The starting design is a helical minibinder of 79 residues, modelled against the ATP-dependent Clp protease adaptor ClpS.

Target: MPTPTLSYQPTTTLPGYSTTAPKPWQIEEDDVALLDAPQDPRQLIVYNDEVNTFDHVIRTLIDVCGHTAEQAEQCTLLIHYKGKCSVKLGSYDELVPRCSAIHDRGISADIE

Starting design: SIKREVRAALVRIAERRAADSPRLFRKIMANLDSFVDMAYHQYLLDAKEKGRPVTFESALAWLREFFEKFIDRFRALMQ

Predicted complex (target, then binder):
Amino acid sequence: MPTPTLSYQPTTTLPGYSTTAPKPWQIEEDDVALLDAPQDPRQLIVYNDEVNTFDHVIRTLIDVCGHTAEQAEQCTLLIHYKGKCSVKLGSYDELVPRCSAIHDRGISADIE
Amino acid sequence: SIKREVRAALVRIAERRAADSPRLFRKIMANLDSFVDMAYHQYLLDAKEKGRPVTFESALAWLREFFEKFIDRFRALMQ
């Protein structure tokens, strides 16, 4: 039965990439799937503090977390005004050295 | 989707807040998708942490406050 294999070609996307019109929360749940999946990546959370300047936090996010300047600025504003921001997703092993680097720069962070 | 509806509401806010400055409006719009993607993700984390339902009204209230500060920062930088 060659037809099912050919029509099911994974070269573009997996079947799980279905184009069924997803419900609104399902599309936005791509980000939430990172929060709820059984194999959830962990989250590197940076917290507001009173001693670090905006520029220092922005520079740290660029250097340690690979943010663009715009992403780092947006996260830094959110940290300041909402108290914290998830700045990177990954496995614990991926996040530990980044969390340590942030701590070394005097910024509060945890892996959650 | 709630995210899409919130984005549409933020566009309306940008139109009002930058009515005097096409340059400011273009700057806001150039950064809107990045802002919405990041800020909506953080809203979902906050709602989950607090055990609160995800609704259009709470999402808009949460994102609007931060979006207004974002616009204020762009305006200040442009003088």
């Amino acid at each position: 039965m060659p037809t099912p294999t050919l029509s099911y070609q994974p070269t573009t996307t997996l079947p799980g990439y279905s184009t069924t019109a997803p419900k609104p929360w399902q599309i936005e749940e791509d980000d939430v799937a990172l929060l709820d999946a059984p194999q959830d990546p962990r989250q590197l959370i940076v917290y507001n503090d009173e001693v670090n300047t905006f520029d220092h936090v922005i520079r740290t996010l660029i250097d340690v977390c690979g943010h663009t300047a715009e992403q780092a600025e947006q996260c830094t504003l959110l940290i300041h005004y909402k108290g914290k921001c998830s700045v990177k997703l990954g496995s614990y092993d991926e996040l530990v050295p980044r969390c340590s680097a942030i701590h070394d720069r005097g910024i509060s962070a945890d892996i959650e | 989707s709630i995210k899409r509806e919130v984005r549409a509401a933020l566009v309306r806010i940008a139109e009002r807040r930058a009515a005097d400055s096409p340059r400011l409006f273009r700057k806001i719009m150039a950064n809107l998708d990045s802002f919405v993607d990041m800020a909506y993700h953080q809203y979902l984390l906050d709602a989950k942490e607090k055990g609160r339902p995800v609704t259009f009204e709470s999402a808009l209230a949460w994102l609007r406050e931060f979006f207004e500060k974002f616009i204020d920062r762009f305006r200040a930088l442009m003088q």

The binder lays its second and third helices against the target. From helix 2, M38 rests on target Q74, C75 and L78, Q42 hydrogen-bonds to the backbone of target S86, L45 meets target Q43, and E49 pairs with target K84. From helix 3, W62, F66, K69 and F70 cover the target helix bearing Q74, L77, L78, Y81 and K82, while binder E65 and R73 form salt bridges with target K82 and E73 respectively. All structures and binding outcomes here are predicted, and none is measured.

Round 1. For Q42→N + W62→F, the model expects binding to rise sharply. In helix 2, the shorter N42 keeps the hydrogen bond to the target S86 backbone and the packing on target L78, C85 and S86. In helix 3, F62 stays on target K82 but leaves L78. The binder resettles, bringing F35 onto target Q74 and F66 onto target Y81, though the S34 hydrogen bond and E65 salt bridge open. Smaller side chains may allow a closer seat, but neither swap can be credited alone. Both enter the parent sequence, the best design so far and the base for the next swap.

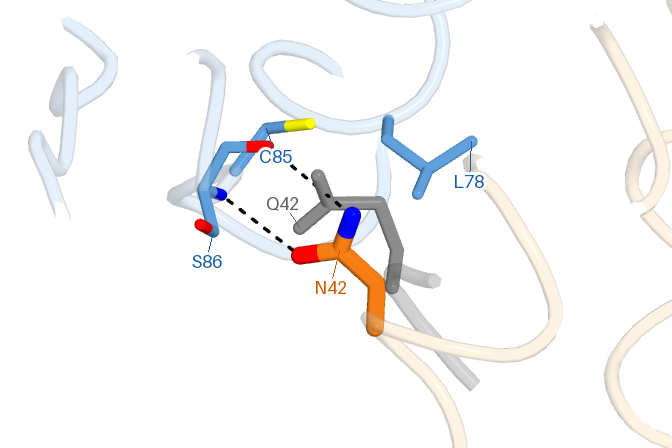
Q42→N beside target L78, C85 and S86, with the old side chain gray, the new one orange and target residues blue. Each close-up shows one of several predicted models, with close polar atoms joined by dashes; the text follows the consensus of the predictions, so the two can differ.

Round 2. The R73→Y variant is predicted to associate less readily than the parent sequence. The helix 3 arginine lies on target E73 and L77 and pairs with the E73 charge, whereas tyrosine only touches E73. Binder M38 also loses target L78. Thinner cover over these target leucines may be the cost, and R73 stays.

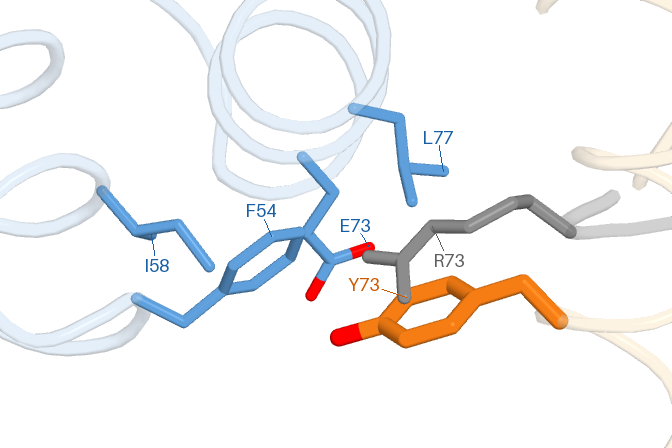
R73→Y with target F54, I58, E73 and L77.

Round 3. The binder is altered by H41→A + L45→R, and its predicted grip loosens greatly. Both sites are in helix 2. Alanine gives up the histidine's hydrogen bond to target Q43 and its contact with target L89. R45 makes its own bond to Q43 and reaches target I45, but binder E49 ends up near the like charge of target E112. The lost histidine or the repulsion could be responsible. Neither swap is kept.

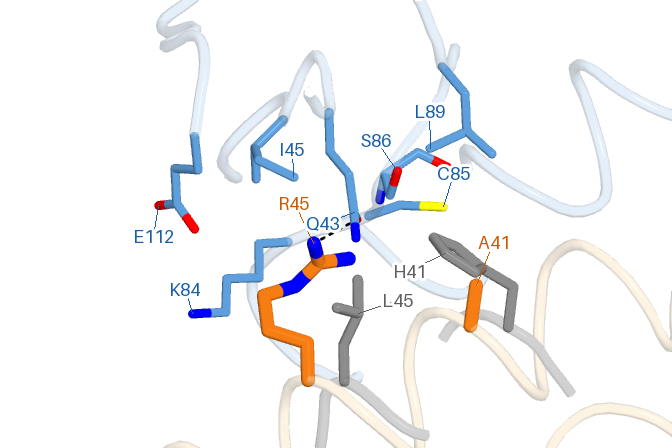
H41→A + L45→R near target Q43, I45, L89 and E112.

Round 4. For L77→I, the model expects binding to hold. Binder L77, in helix 3, only grazes target E73, and isoleucine finds no lasting contact, so there seems little at stake here. The parent sequence is unchanged.

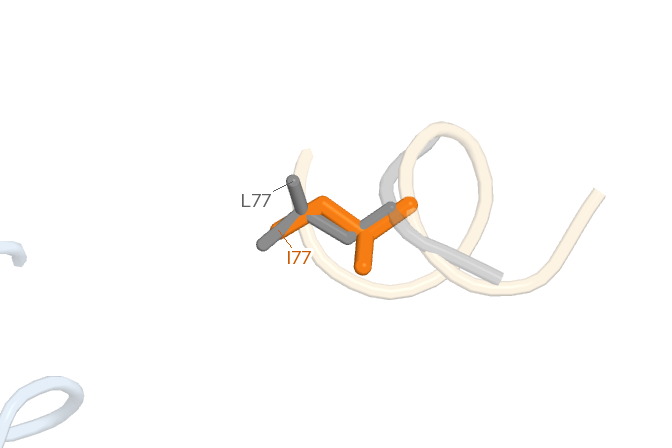
Binder L77→I, with the old binder laid onto the new pose and no target residue close enough to draw.

Round 5. The F66→I variant is predicted to associate far more readily than the parent sequence. The helix 3 phenylalanine touches target L78, Y81 and K82, and isoleucine keeps these while adding target L77. As the pose adjusts, binder K69 and F70 also settle on that leucine, and E65 regains its salt bridge to target K82. A compact, β-branched side chain probably lets the helices nest better than the ring does. I66 is carried forward.

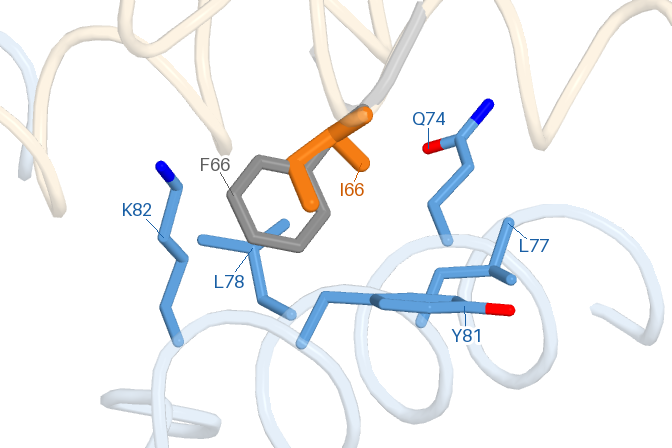
F66→I with target L77, L78, Y81 and K82, the old binder laid onto the new pose.

Round 6. The binder takes F62→W, and its modelled grip stays about as it was. In the current parent sequence F62 touches both target L78 and K82, and tryptophan does the same from a shifted pose. Either ring appears able to cover the leucine and the lysine's hydrocarbon stem. F62 remains.

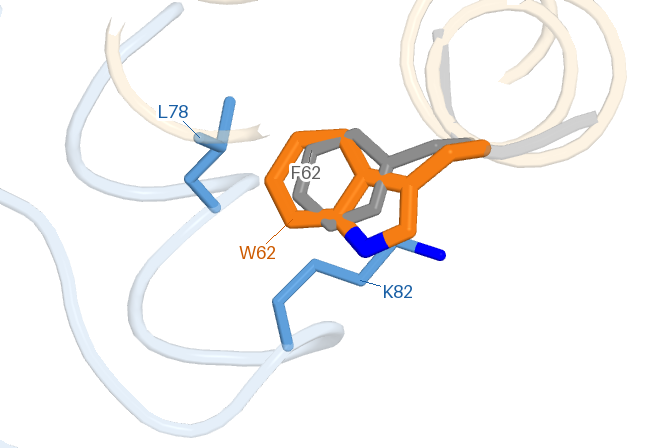
F62→W against target L78 and K82, the old binder overlaid on the new pose.

Round 7. For L45→F + F62→I, the model expects binding to fall steeply. F45 keeps target Q43 and adds target I45, but I62 loses target L78 and scarcely reaches K82. Binder E49 again approaches target E112, as it did with R45. Losing the ring at 62 and adding bulk at 45 are both plausible causes, and the pair is dropped.

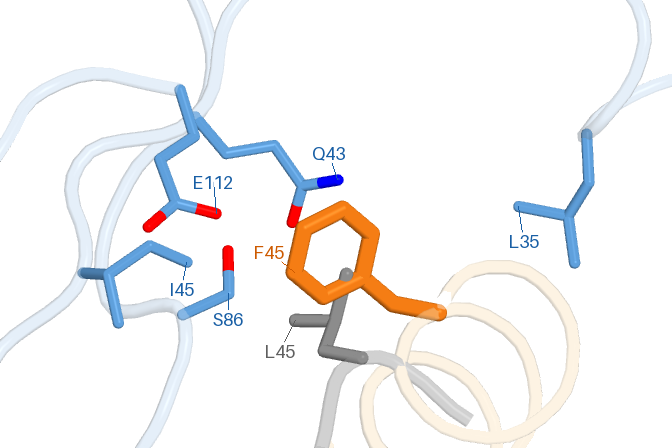
L45→F among target L35, Q43, I45 and E112.

Round 8. The N42→R variant is predicted to associate far less readily than the parent sequence. N42 fits against target L78 and C85 while bonding to the S86 backbone. With arginine the model cannot place the binder reliably, so there are no new contacts to read. A long, charged side chain may simply not fit between the target's helix and strand. N42 stays.

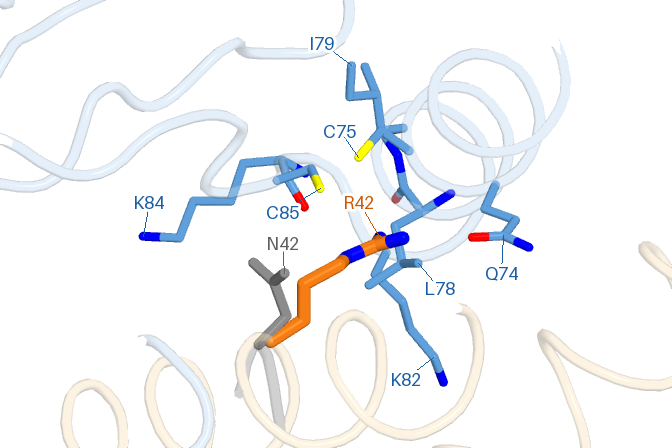
N42→R laid onto the earlier design's pose, with target C75, L78, K82 and C85.

Round 9. The binder is altered by D37→E + H41→N, leaving its predicted grip much the same. Neither acid at position 37 of helix 2 holds a target contact. N41 loses target L89 but preserves the hydrogen bond to target Q43, suggesting that this bond is the more useful part of the histidine's role. Neither swap is adopted.

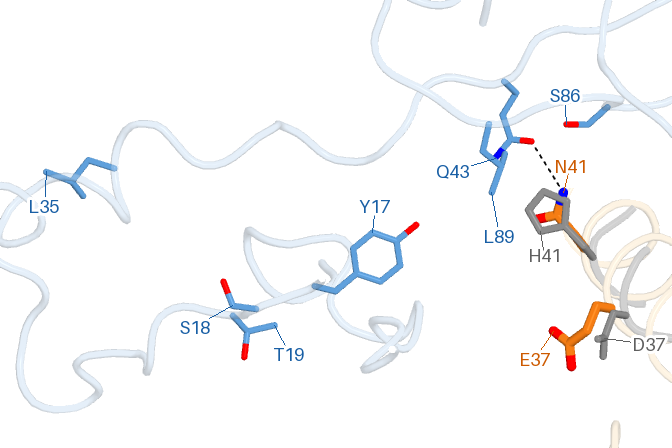
D37→E + H41→N near target Y17, Q43, S86 and L89.

Round 10. For I2→M + K69→I, the model expects little change in binding. Position 2, in helix 1, has no stable target contact in either form. I69 lies on target L77 and Y81 just as the lysine does, so a hydrocarbon surface seems sufficient there. The parent sequence stands.

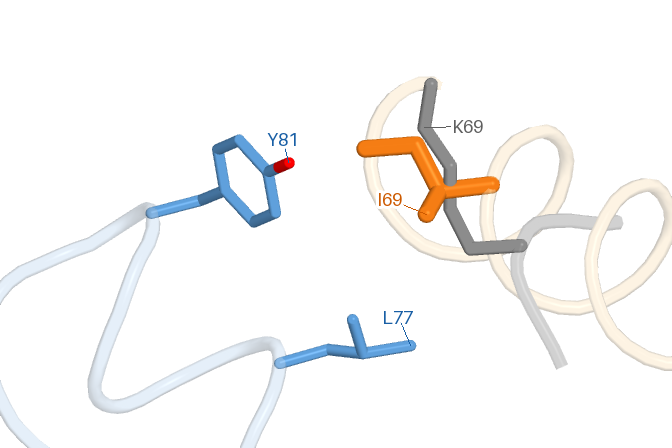
K69→I beside target L77 and Y81.

Round 11. The F70→Y variant is predicted to associate about as readily as the parent sequence. Tyrosine keeps target Q74 and L77, reaches target E73 and adds a hydrogen bond to Q74. Meanwhile binder F62 leaves target L78 and K69 leaves target L77, so gains and losses may cancel. F70 is retained.

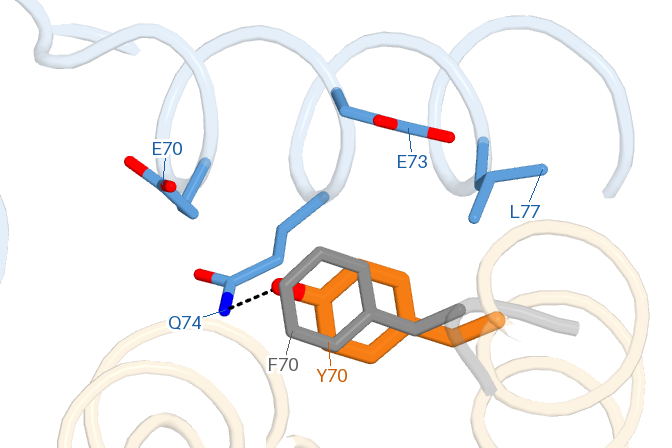
F70→Y with target E70, E73, Q74 and L77.

Round 12. The binder takes I66→L, and its computed grip slackens greatly. Isoleucine spans target L77, L78, Y81 and K82, while leucine touches only L78. Binder F62 and K69 also slip off the target leucines. Since these isomers match in size and are similarly hydrophobic, the position of the branch is the likely difference. I66 stays.

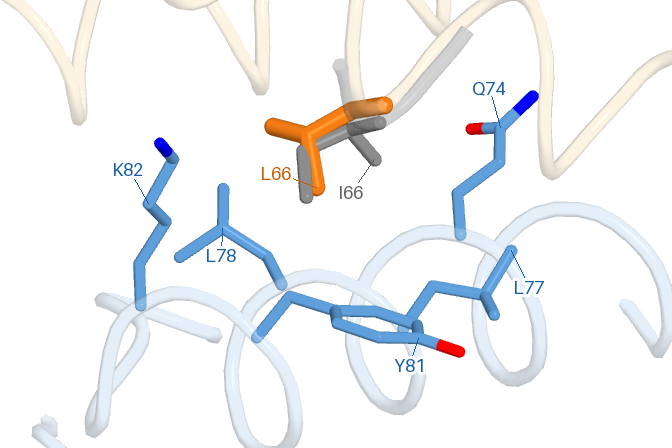
I66→L facing target L77, L78, Y81 and K82.

Round 13. For M38→I, the model expects binding to rise. This helix 2 position keeps target Q74 and trades target C75 and L78 for Q71 and the loop residue W25. In the shifted pose, the backbone of binder F35 hydrogen-bonds to target Q74, although I66 leaves target Y81. The shorter, branched side chain may seat helix 2 more favorably. I38 joins the parent sequence.

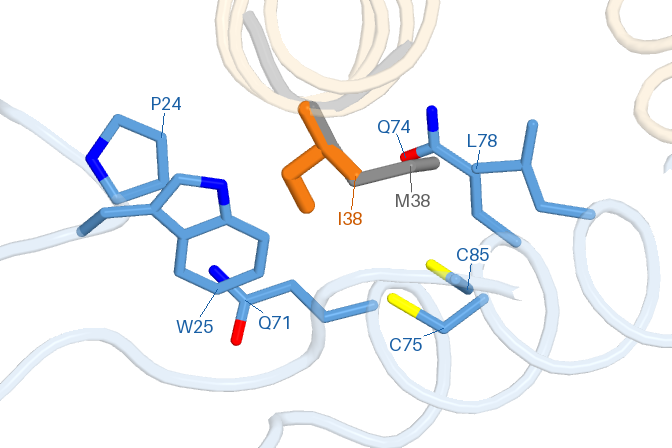
M38→I among target W25, Q71, Q74, C75 and L78.

Round 14. The I38→L + E65→D variant is predicted to associate less readily than the parent sequence. L38 returns to the methionine's partners, target Q74, C75 and L78, and the F35 backbone bond disappears. D65, in helix 3, keeps the salt bridge to target K82. The contacts point toward position 38, though the swaps are not tested apart. Both are set aside.

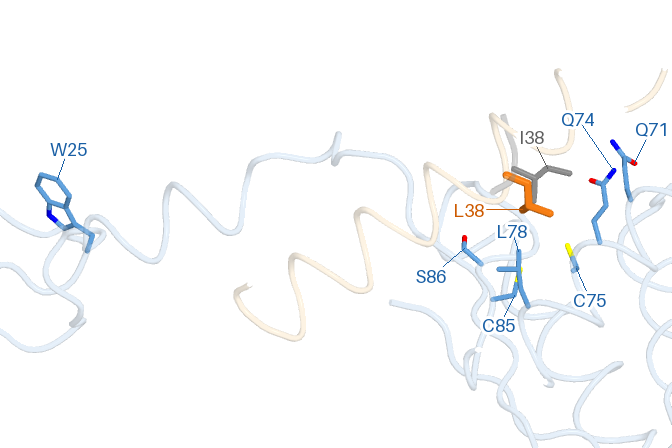
I38→L with target W25, Q71, Q74, C75 and L78.

Round 15. The binder is altered by R73→Y on the current parent sequence, and its predicted grip is about unchanged. Tyrosine again touches target E73 without the salt bridge, and binder F70 gains contact with E73. Unlike in round 2, the arginine has no contact with target L77 to lose, which may explain the milder result. R73 remains.

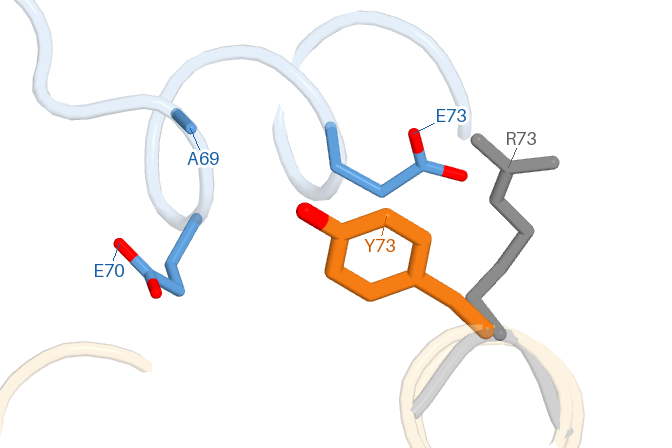
R73→Y near target A69, E70 and E73, the old binder laid onto the new pose.

Round 16. For H41→F + R73→Y, the model expects binding to fall sharply. Y73 behaves as it does alone, which implicates F41. The ring touches target P24, W25, I27, V32, L35 and S86, but cannot hydrogen-bond to target Q43. The binder moves, taking K27 and N31 off target E70 and I66 off target L77. Broad new packing apparently fails to repay the lost bond and disturbed pose. Neither swap is kept.

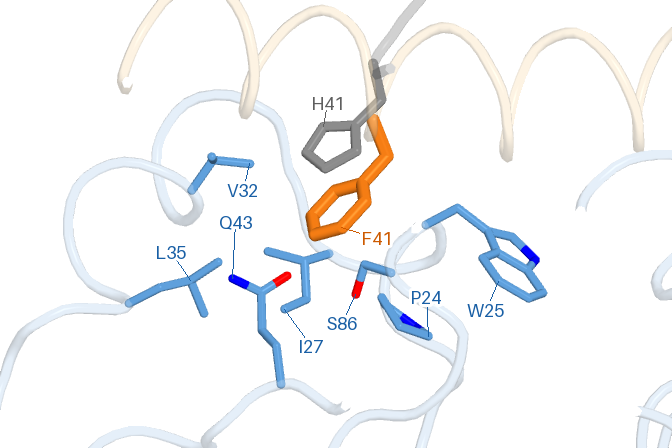
H41→F among target P24, W25, I27, V32, L35 and Q43.

Round 17. The H41→V variant is predicted to associate less readily than the parent sequence. Histidine touches target W25 and L89 and bonds to target Q43, whereas the short, nonpolar valine makes no lasting contact. This single swap supports a need for polar reach at 41, and H41 stays.

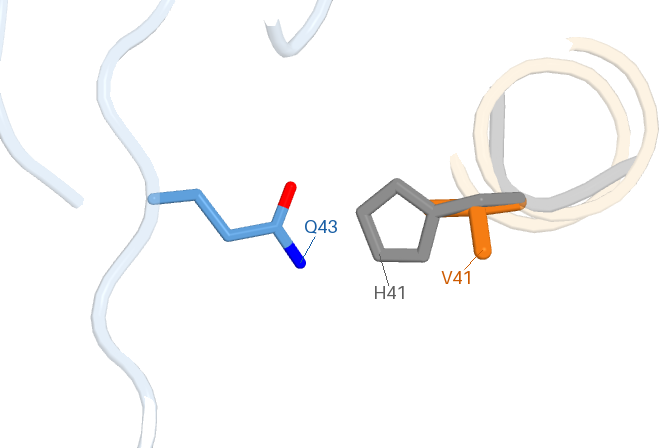
H41→V opposite target Q43, the old binder overlaid on the new pose.

Round 18. The binder takes N31→K + I38→W, and its predicted grip weakens greatly. In the parent sequence, helix 2 places N31 on target E70 and I38 against target W25, Q71 and Q74. The variant yields no trustworthy pose, so contacts cannot explain the result. Crowding by tryptophan is plausible, but K31 may contribute. Both are dropped.

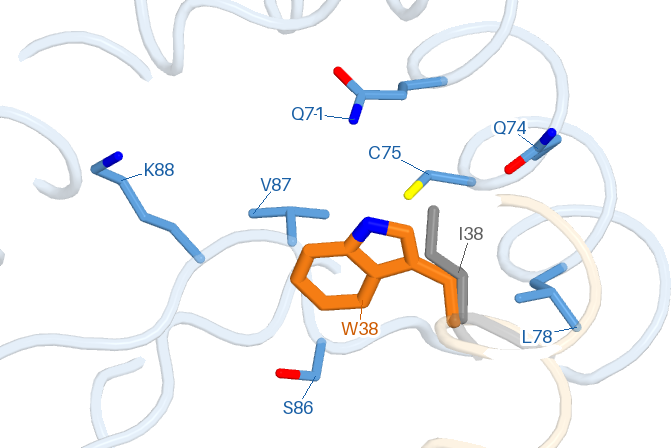
I38→W with target Q71, Q74, C75 and L78.

Round 19. For F70→M, the model expects binding to hold. Methionine keeps target L77 but loses target E70 and Q74, and binder K27 loses its salt bridge to E70. New hydrogen bonds to target Q74, from binder S34 and the N31 backbone, may compensate. The parent sequence keeps F70.

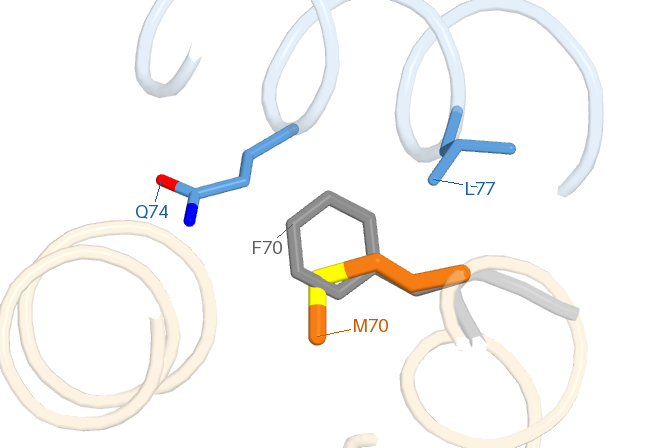
F70→M beside target Q74 and L77, the old binder laid onto the new pose.

The best design overall comes from round 13. It carries M38→I + Q42→N + W62→F + F66→I, has a confidently modelled interface and is predicted to bind far better than the start.

Final design: SIKREVRAALVRIAERRAADSPRLFRKIMANLDSFVDIAYHNYLLDAKEKGRPVTFESALAFLREIFEKFIDRFRALMQ

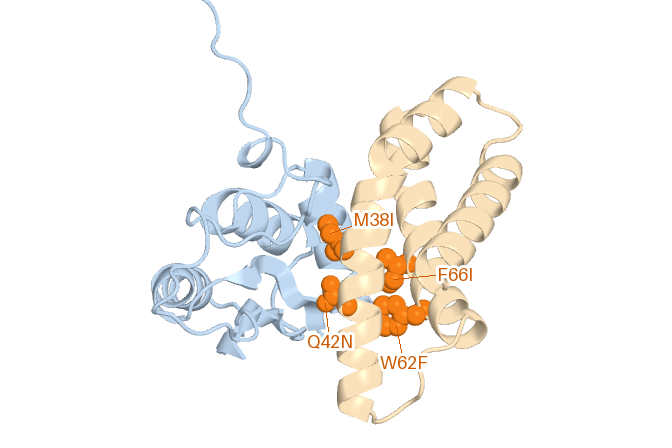
The final complex, with the target pale blue, the binder pale orange and side chains that differ from the start as orange spheres.

The predictions favor a binder that fits closely over target L77 and L78 and anchors itself to the neighboring strands with hydrogen bonds. On binder helix 3, position 66 is best served by isoleucine, with phenylalanine and leucine both far behind. Position 62 accepts phenylalanine or tryptophan against target L78 and K82. Nearby positions are more forgiving: 69 takes lysine or isoleucine, and 70 takes phenylalanine, tyrosine or methionine. Arginine is the safer choice at 73, since tyrosine matches it in only one of two backgrounds. Binder K27, E49 and E65 complement target E70, K84 and K82, though the worth of these salt bridges is not isolated.

On binder helix 2, the predictions favor isoleucine at 38 against target W25, Q71 and Q74, a hydrogen-bonding histidine or asparagine at 41 for target Q43, and a small amide at 42 for the target S86 backbone. They disfavor arginine at 42 and nonpolar side chains at 41, even one that touches more of the target. Tryptophan at 38, larger residues at 45 and loss of the ring at 62 also look risky, although that evidence comes only from paired swaps.